Designing a minibinder against a Rhodobacterales phage tail assembly chaperone

The binder covers a mostly helical surface on its target, a phage tail assembly chaperone from Rhodobacterales. Nonpolar side chains and a tyrosine form the middle of this patch, with several lysines and a glutamate around it. The 73-residue starting design lays its first helix across the patch, while its fourth helix meets one edge.

Target sequence: MIKPHAYDTFTLSYGGNTVALRPSLRAATHLEQLHTGFPNLLKKVAEGDTATLREIITSAATDRTAAHNILSAMAGAKLKNVQKAAIKAAYAVIQAILTPNPDIAEKPTEATAPAKPVEWADLFNDLYRIATGWLGWPPETAWAATIPEITEAFEGHTAKLKAIHGG

Starting binder sequence: MFTKKEMNEMIDFFLKVMELRLKIYDVEDDDSLSDKEKKEEIKKMVKGFLSNEEYKKYLKDYPKIRKKLEDML

Backbone model:
């Protein structure tokens, strides 16, 4: 599995149109809610559901006009060609959002209570708290950041703390 | 409510289905393969996926996905 770099965007091109997609925390949060959880979202994508594929593109798009243009071009196209391009883009976005990062899944070590099942919404809330609380980012910066941008910044933050405190 | 392990297994299944579909598209677009070679490679990949014991529970629970794959055989 290939991890995206912190500044990577995924490009979707179709019918002479191009849009850059970013797996932002905002996009991840929206997609988690779209079908009442990622299992249902992923089921729809695996089935090739075009409405779900369009929502993924819209949620991750960095430019609203570019997203509109590419979705319009896809609306008149053959289903198989739309699915091929859109599933590739959706897979990249979803994988970046859901890519396991064991270090970020661990909360700061002050808590030792037995863990209850953690839902994805709780994970995204934790990422927001890391970005705004530990990293000191403004709320809008945290929502616009990609998941890898937050995880890489947090790894750098914790490594600095270990070097300072020996630990 | 799903446990974290059950949710991760379900998510992995759907990601593997998407990966399989992308690999099939790559085979279909490979101009170095004949139509016969494309069909044989796709059937081999789909049969391997459908016979994987780790996926049998999910293939039973998601018959639309199973049927789409079976239609490729």
């Amino acid at each position: 599995m290939i991890k995206p770099h912190a500044y990577d965007t995924f490009t979707l091109s179709y019918g002479g149109n191009t849009v850059a997609l970013r797996p932002s925390l905002r996009a991840a949060t929206h997609l988690e809610q779209l079908h009442t959880g990622f299992p249902n979202l992923l089921k729809k994508v695996a089935e090739g559901d075009t409405a779900t594929l369009r929502e993924i593109i819209t949620s991750a798009a960095t430019d609203r006009t570019a997203a509109h243009n590419i979705l319009s071009a896809m609306a008149g196209a053959k289903l198989k060609n739309v699915q091929k391009a859109a599933i590739k883009a959706a897979y990249a976005v979803i994988q970046a959002i859901l890519t396991p990062n064991p270090d970020i899944a661990e909360k700061p070590t002050e808590a030792t209570a037995p863990a209850k099942p953690v839902e994805w919404a709780d994970l995204f809330n934790d990422l927001y708290r890391i970005a705004t609380g530990w990293l000191g980012w403004p709320p809008e910066t945290a929502w616009a950041a990609t998941i890898p941008e937050i995880t890489e910044a947090f790894e750098g933050h914790t490594a600095k703390l270990k070097a300072i405190h020996g630990g | 409510m799903f446990t974290k392990k059950e949710m991760n297994e379900m998510i992995d299944f759907f990601l593997k289905v998407m990966e399989l579909r992308l690999k099939i598209y790559d085979v279909e677009d490979d101009d170095s393969l004949s139509d016969k070679e494309k069909k044989e490679e796709i059937k081999k990949m789909v049969k391997g996926f459908l016979s994987n014991e780790e996926y049998k529970k999910y293939l039973k629970d998601y018959p639309k996905i199973r049927k789409k794959l079976e239609d490729m055989l």

All structures and binding outcomes here are computed predictions, not measurements. Each trial makes its substitutions in the best design so far, beginning with the starting binder.

1. Lys4 to Arg with Tyr25 to Phe is predicted to be tolerated, without a gain, so the starting design stays. Both sites lie in the binder's first helix. Lys4 rests against target Val118, whereas arginine only grazes that stretch. Phenylalanine keeps the tyrosine's contact with target Lys84 and adds Gln83, suggesting that the hydroxyl is dispensable. Binder Met18 also loses contact with target Leu42.

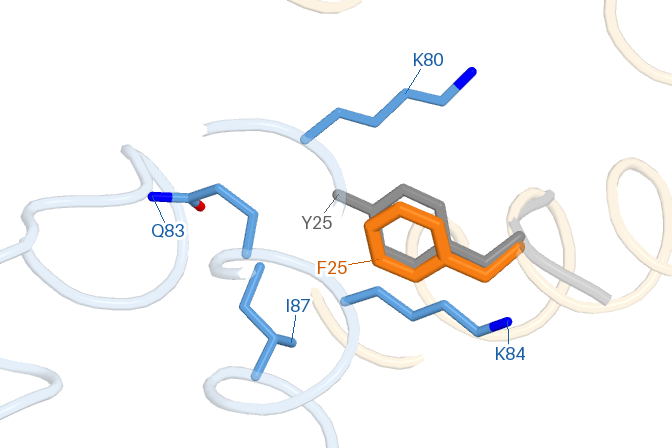
Tyr25 to Phe near target Lys80, Gln83, Lys84 and Ile87, with the old side chain gray, the new one orange and target residues blue. Each close-up shows one of several predicted models, with close polar atoms joined by dashes; the discussion ignores those that don't recur across predictions.

2. Lys64 to Gly, in the fourth helix, makes the design less likely to bind, by the model, and is dropped. Lysine lies against target Glu47, while glycine makes no lasting contact. Removing a positive side chain beside an acidic one may explain the cost, as may glycine's tendency to loosen helices.

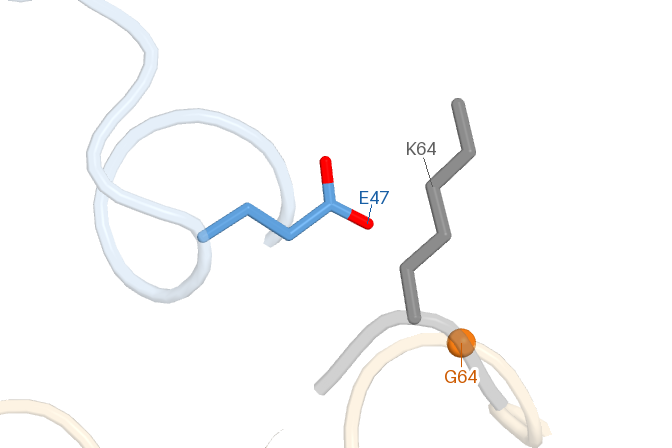
Lys64 to Gly, shown with target Glu47.

3. Lys68 to Arg, also in the fourth helix, is predicted to be damaging and is not kept. Both side chains are positive and both touch target Glu47. Binder Met18 loses target Leu42, but that also happens in trial 1 without a net penalty, so the contacts leave this result unexplained.

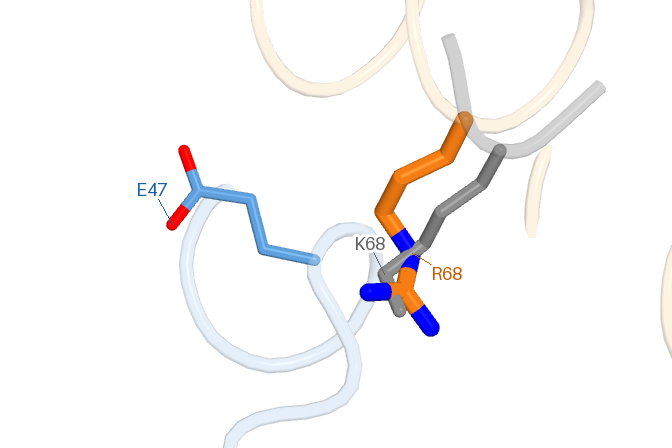
Lys68 to Arg beside target Glu47.

4. With Met7 to Ile and Tyr25 to Pro, the design is far less likely to bind, by the model, and the pair is discarded. Binder position 7, early in the first helix, only skims the target with either side chain. Proline still touches target Lys84, but it lacks both the aromatic ring and the backbone amide hydrogen that a helix uses. It is the likelier culprit, though the substitutions are not separated here.

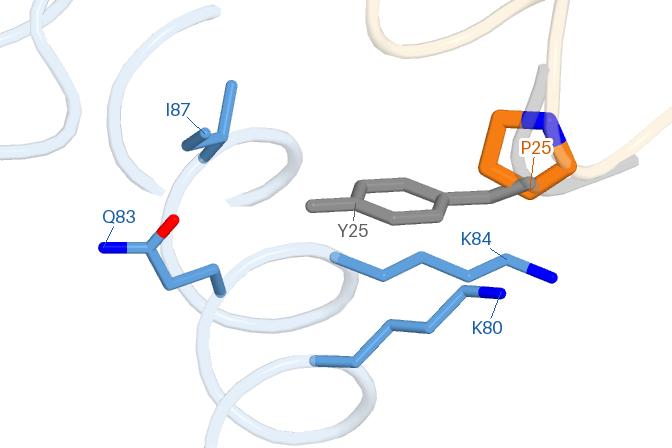
Tyr25 to Pro, with target Lys80, Gln83, Lys84 and Ile87.

5. Leu22 to Lys together with Glu28 to Tyr is predicted to be severely damaging, and the starting design remains. In the first helix, Leu22 nestles among target Ile87, Lys88 and Tyr91, and Glu28 forms a salt bridge with target Lys80. The variant cannot be placed reliably on the target, so its contacts are unknown. Putting a positive charge into a largely nonpolar site beside a lysine could hurt, as could removing the salt bridge.

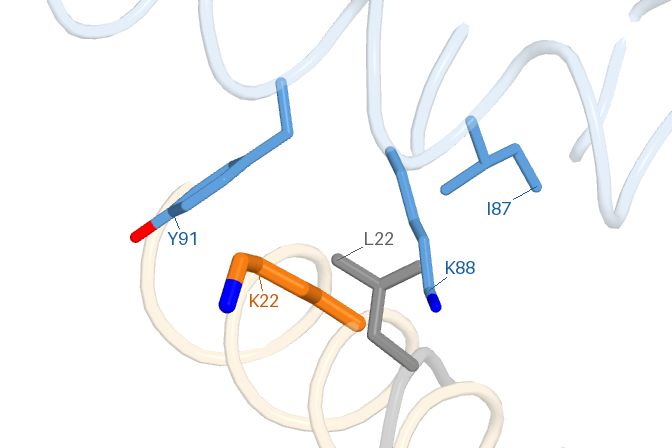
Leu22 to Lys, with target Ile87, Lys88 and Tyr91.

6. Arg21 to Thr makes the design far more likely to bind, by the model, and gives the new best design so far. From the first helix, arginine touches target Ile87 and hydrogen bonds to the backbone of target Ala46. Threonine keeps only the Ile87 contact, but its neighbours adjust. Binder Lys68 leaves target Glu47 and takes up the hydrogen bond to Ala46, binder Ile65 meets Glu47, and binder Tyr25 reaches Ile87. One inference is that the long arginine crowds the interface, and a short side chain lets both helices settle against the target.

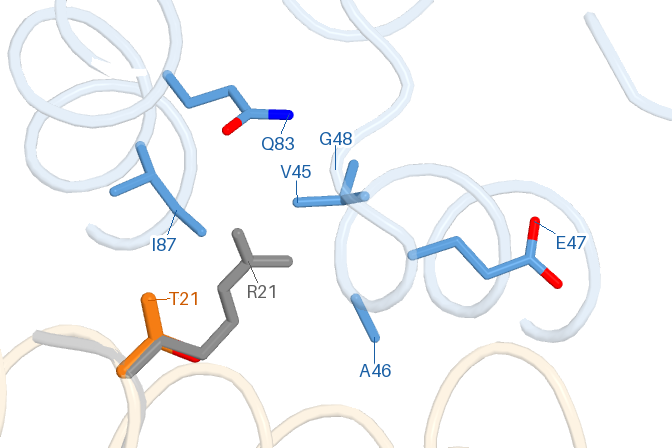
Arg21 to Thr, with target Ala46, Glu47, Gln83 and Ile87.

7. Met7 to Ile combined with Lys68 to Arg is predicted to be advantageous, and both are carried forward. Met7 brushes target Pro39, and isoleucine adds equally faint contacts with Pro117 and Val118. Arg68 trades the lysine's hydrogen bond to target Ala46 for packing against Glu47 and Gly48. The same arginine is unfavorable in trial 3, so either Thr21 has changed what suits this site or Ile7 supplies the gain.

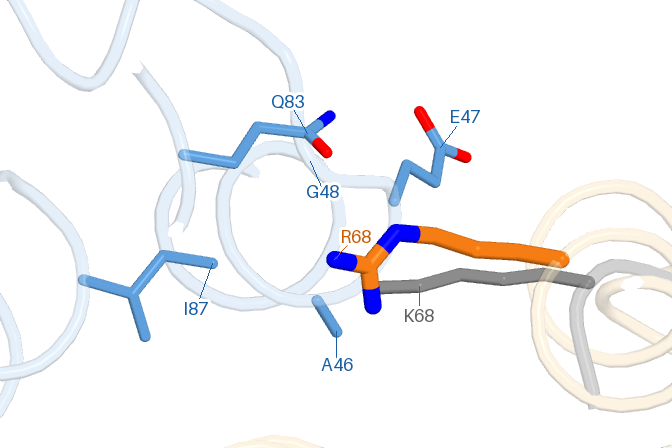
Lys68 to Arg, with target Ala46, Glu47 and Gly48.

8. Lys4 to Glu and Glu19 to Arg leave the design about as likely to bind, by the model, and are not adopted. Binder position 4 keeps its contact with target Ala115 and loses Val118. Midway along the first helix, Arg19 lies against target Tyr91 and hydrogen bonds to it, just as the glutamate does. Unless their effects cancel, neither position seems to require a particular charge.

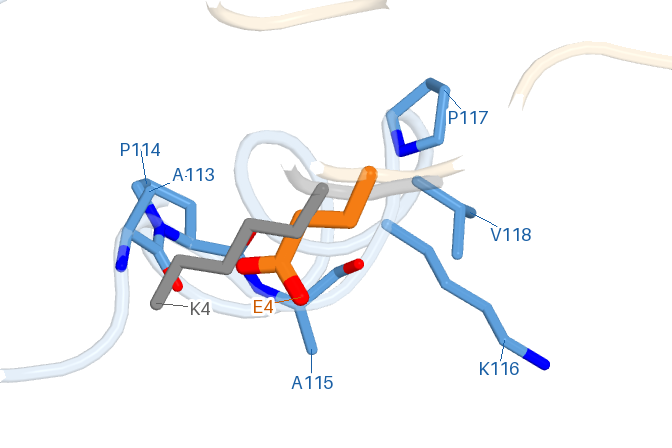
Lys4 to Glu beside the target stretch from Ala113 to Val118.

9. The pairing of Phe14 to Glu with Tyr25 to Gln is predicted to be highly damaging and is set aside. Phe14, in the first helix, covers target Pro39, Leu42, Lys43 and Ala46. Glutamate loses Pro39 and Lys43 and hydrogen bonds to target Tyr91, while Gln25 leaves target Lys84 to touch Lys80 and hydrogen bond to Gln83. The whole binder shifts, gaining contacts near its amino terminus as its Val17 and Met18 lose target Ala46 and Val45, respectively, and its Glu19 loses the hydrogen bond to Tyr91. The new polar contacts apparently cannot replace the lost nonpolar fit.

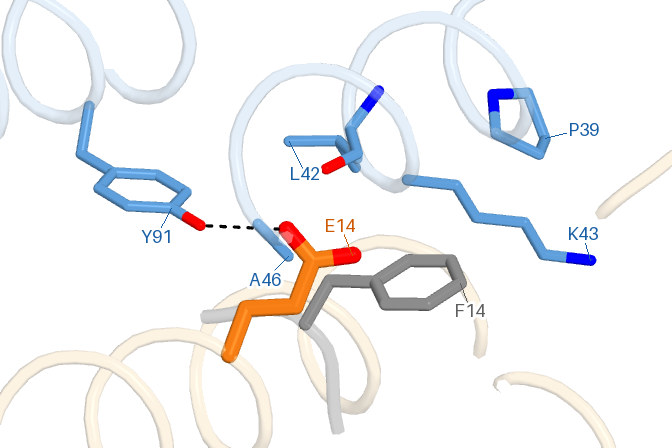
Phe14 to Glu, with target Pro39, Leu42, Lys43, Ala46 and Tyr91.

10. Met10 to Val plus Ile11 to Val is predicted to be tolerated, leaving the best design so far unchanged. In the first helix, position 10 gives up a marginal contact with target Pro39. Val11 preserves the isoleucine's packing against target Pro39 and Leu42, and binder Leu15 gains target Leu98. The trimming probably costs little because the firmer contacts survive.

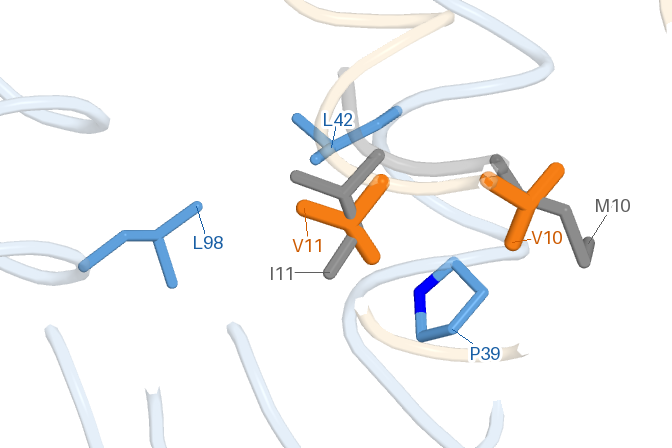
Ile11 to Val and Met10 to Val, with target Pro39, Leu42 and Leu98.

11. After Phe14 to Val and Leu22 to Ile, the design is much less likely to bind, by the model, and the pair is dropped. Valine reaches target Leu42 and Ala46 but no longer Pro39 or Lys43. Ile22 retains the leucine's target partners, Ile87, Lys88 and Tyr91. New contacts from binder Met10, Ile11 and Met18 do not compensate, and the missing ring at position 14 is the more plausible cause.

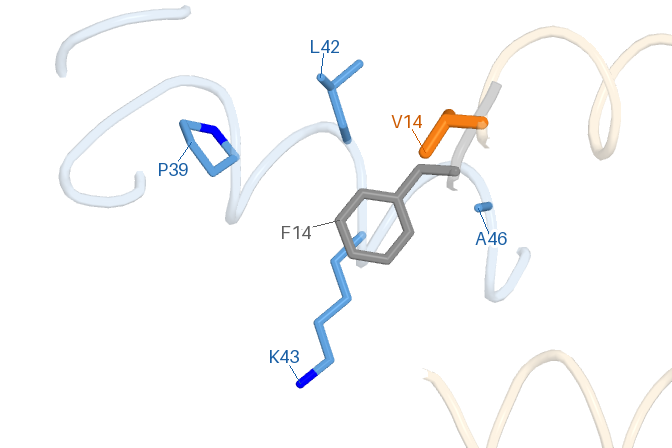
Phe14 to Val, with target Pro39, Leu42, Lys43 and Ala46.

12. Leu22 to Phe with Arg68 to Val is predicted to be strongly damaging, and neither is kept. Beforehand, Leu22 sits among target Ile87, Lys88 and Tyr91, and Arg68 lies along target Glu47 and Gly48. Afterwards, the model finds no dependable arrangement of the complex. The ring may be too bulky for its site, or the valine too short to reach the target, but there are no reliable contacts to check either idea against.

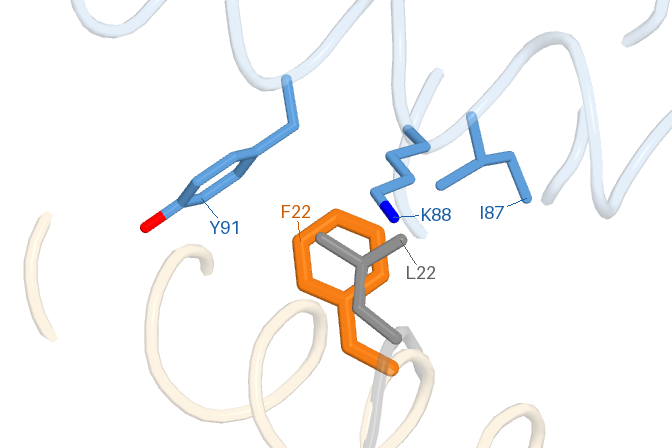
Leu22 to Phe, with target Ile87, Lys88 and Tyr91.

13. Phe14 to Leu, on its own, leaves the design less likely to bind, by the model, so phenylalanine stays. Leucine holds target Pro39 and Leu42 but loses Lys43 and Ala46. Binder Ile7, Met10 and Met18 gain contacts, while Val17 loses target Ala46, Leu22 loses target Ile87, and Glu19 loses its hydrogen bond to target Tyr91. This isolated substitution suggests that being nonpolar is not enough at position 14, and that the breadth of the ring matters.

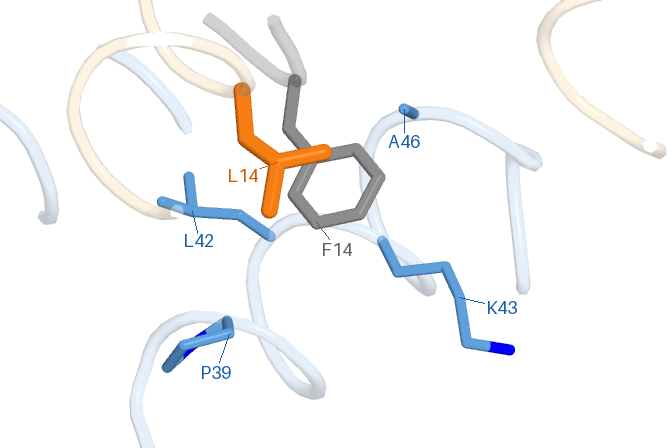
Phe14 to Leu, with target Pro39, Leu42, Lys43 and Ala46.

14. Lys4 to Leu and Met18 to Trp are together predicted to be very damaging and are discarded. Position 4 moves from target Ala115 and Val118 to Trp120. Met18, central in the first helix, fits among target Leu42, Val45 and Tyr91. Tryptophan loses Leu42, spreads over Ala46, Gly48, Gln83, Ile87 and Tyr91, and hydrogen bonds to the backbone of Val45 and Ala46. Binder Arg68 meanwhile loses target Glu47. The large ring may be crowding its neighbours, a reminder that more contacts need not mean a better fit.

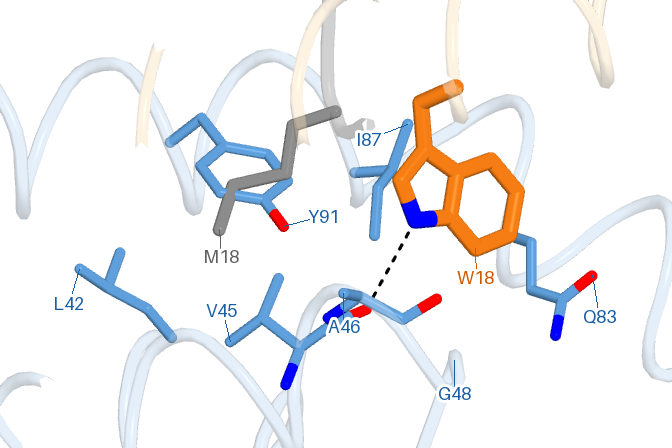
Met18 to Trp, with target Leu42, Val45, Ala46, Gly48, Gln83, Ile87 and Tyr91.

15. A design carrying Val17 to Phe and Arg68 to Tyr is far less likely to bind, by the model, and is not retained. In the first helix, Phe17 touches target Ala46 as valine does, so its bulk brings no new partner. Tyr68 loses the arginine's hold on target Glu47 and Gly48. Binder Ile7 gains target Pro39, but Phe14 loses it, Leu22 loses target Ile87, and Glu19 no longer hydrogen bonds to target Tyr91. Either new ring could be disturbing the central packing.

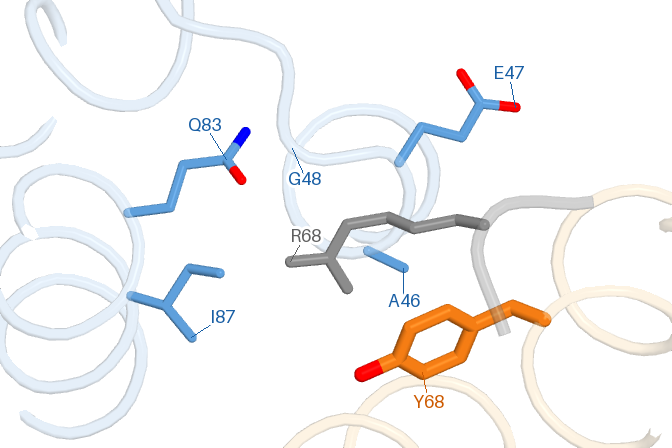
Arg68 to Tyr, with target Ala46, Glu47 and Gly48.

16. Leu22 to Ile with Arg68 to His is predicted to be advantageous, and both are carried forward. Each keeps its predecessor's target partners: Ile87, Lys88 and Tyr91 for Ile22, and Glu47 and Gly48 for His68. The gains appear nearby, where binder Met18 reaches target Ile87, binder Tyr25 meets target Gln83, and binder Asp26 forms a salt bridge with target Lys88. The altered shapes may seat the first helix better, though neither substitution can be credited alone. The result also adds to the suspicion that Val14 causes the loss in trial 11.

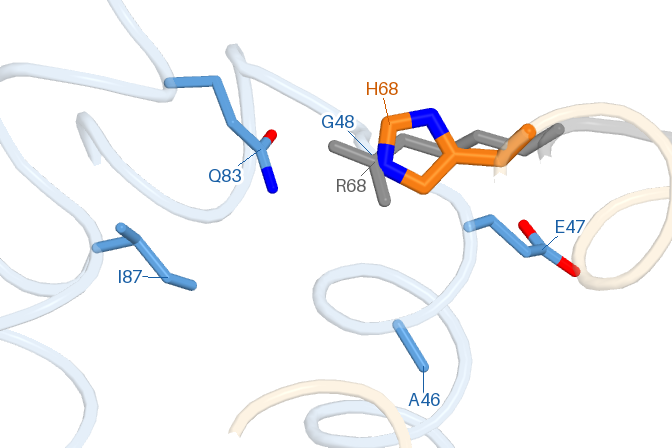
Arg68 to His, with target Ala46, Glu47 and Gly48.

The design from trial 16 is the best overall. It differs from the start by Met7 to Ile, Arg21 to Thr, Leu22 to Ile and Lys68 to His. By the model, it is far more likely to bind than the starting design, and its interface is predicted with confidence.

Final binder sequence: MFTKKEINEMIDFFLKVMELTIKIYDVEDDDSLSDKEKKEEIKKMVKGFLSNEEYKKYLKDYPKIRKHLEDML

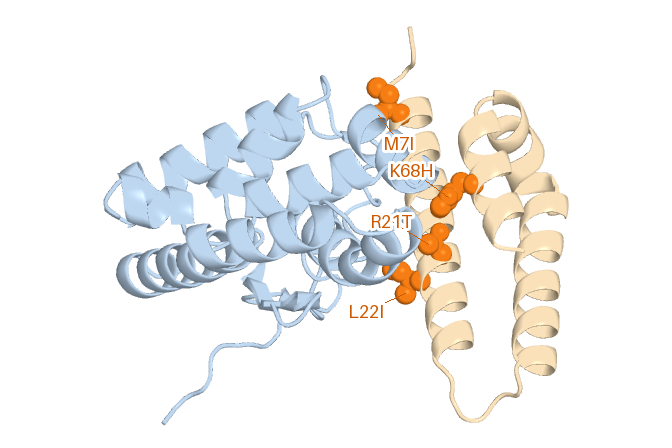
The whole final complex, with the target pale blue, the binder pale orange and the side chains that differ from the start as orange spheres.

Against this target, the predictions favor an unbroken first helix with a closely fitted nonpolar face. Binder Ile11, Phe14, Leu15, Val17, Met18 and Ile22 cover target Pro39, Leu42, Val45, Ala46, Ile87 and Tyr91. Position 14 does best with phenylalanine among the residues tried, position 22 suits a medium-sized branched side chain, and positions 17 and 18 are best left as valine and methionine on this evidence. The clearest single gain comes from short threonine in place of arginine at position 21.

Around this core, the favored design has an aromatic ring at position 25 and acidic side chains at 26, 28 and 29 facing target Lys80, Lys84 and Lys88. Its fourth helix meets target Glu47 through Lys64, Ile65 and His68, although the preference at 68 may depend on its neighbours. Binder positions 4, 10, 11 and 19 appear more forgiving. The predictions argue against glycine at 64 and smaller or charged residues at 14. With less certainty, because these substitutions come in pairs, they also disfavor proline or glutamine at 25, lysine at 22, loss of the acid at 28, valine or tyrosine at 68, and bulky rings at 17, 18 or 22.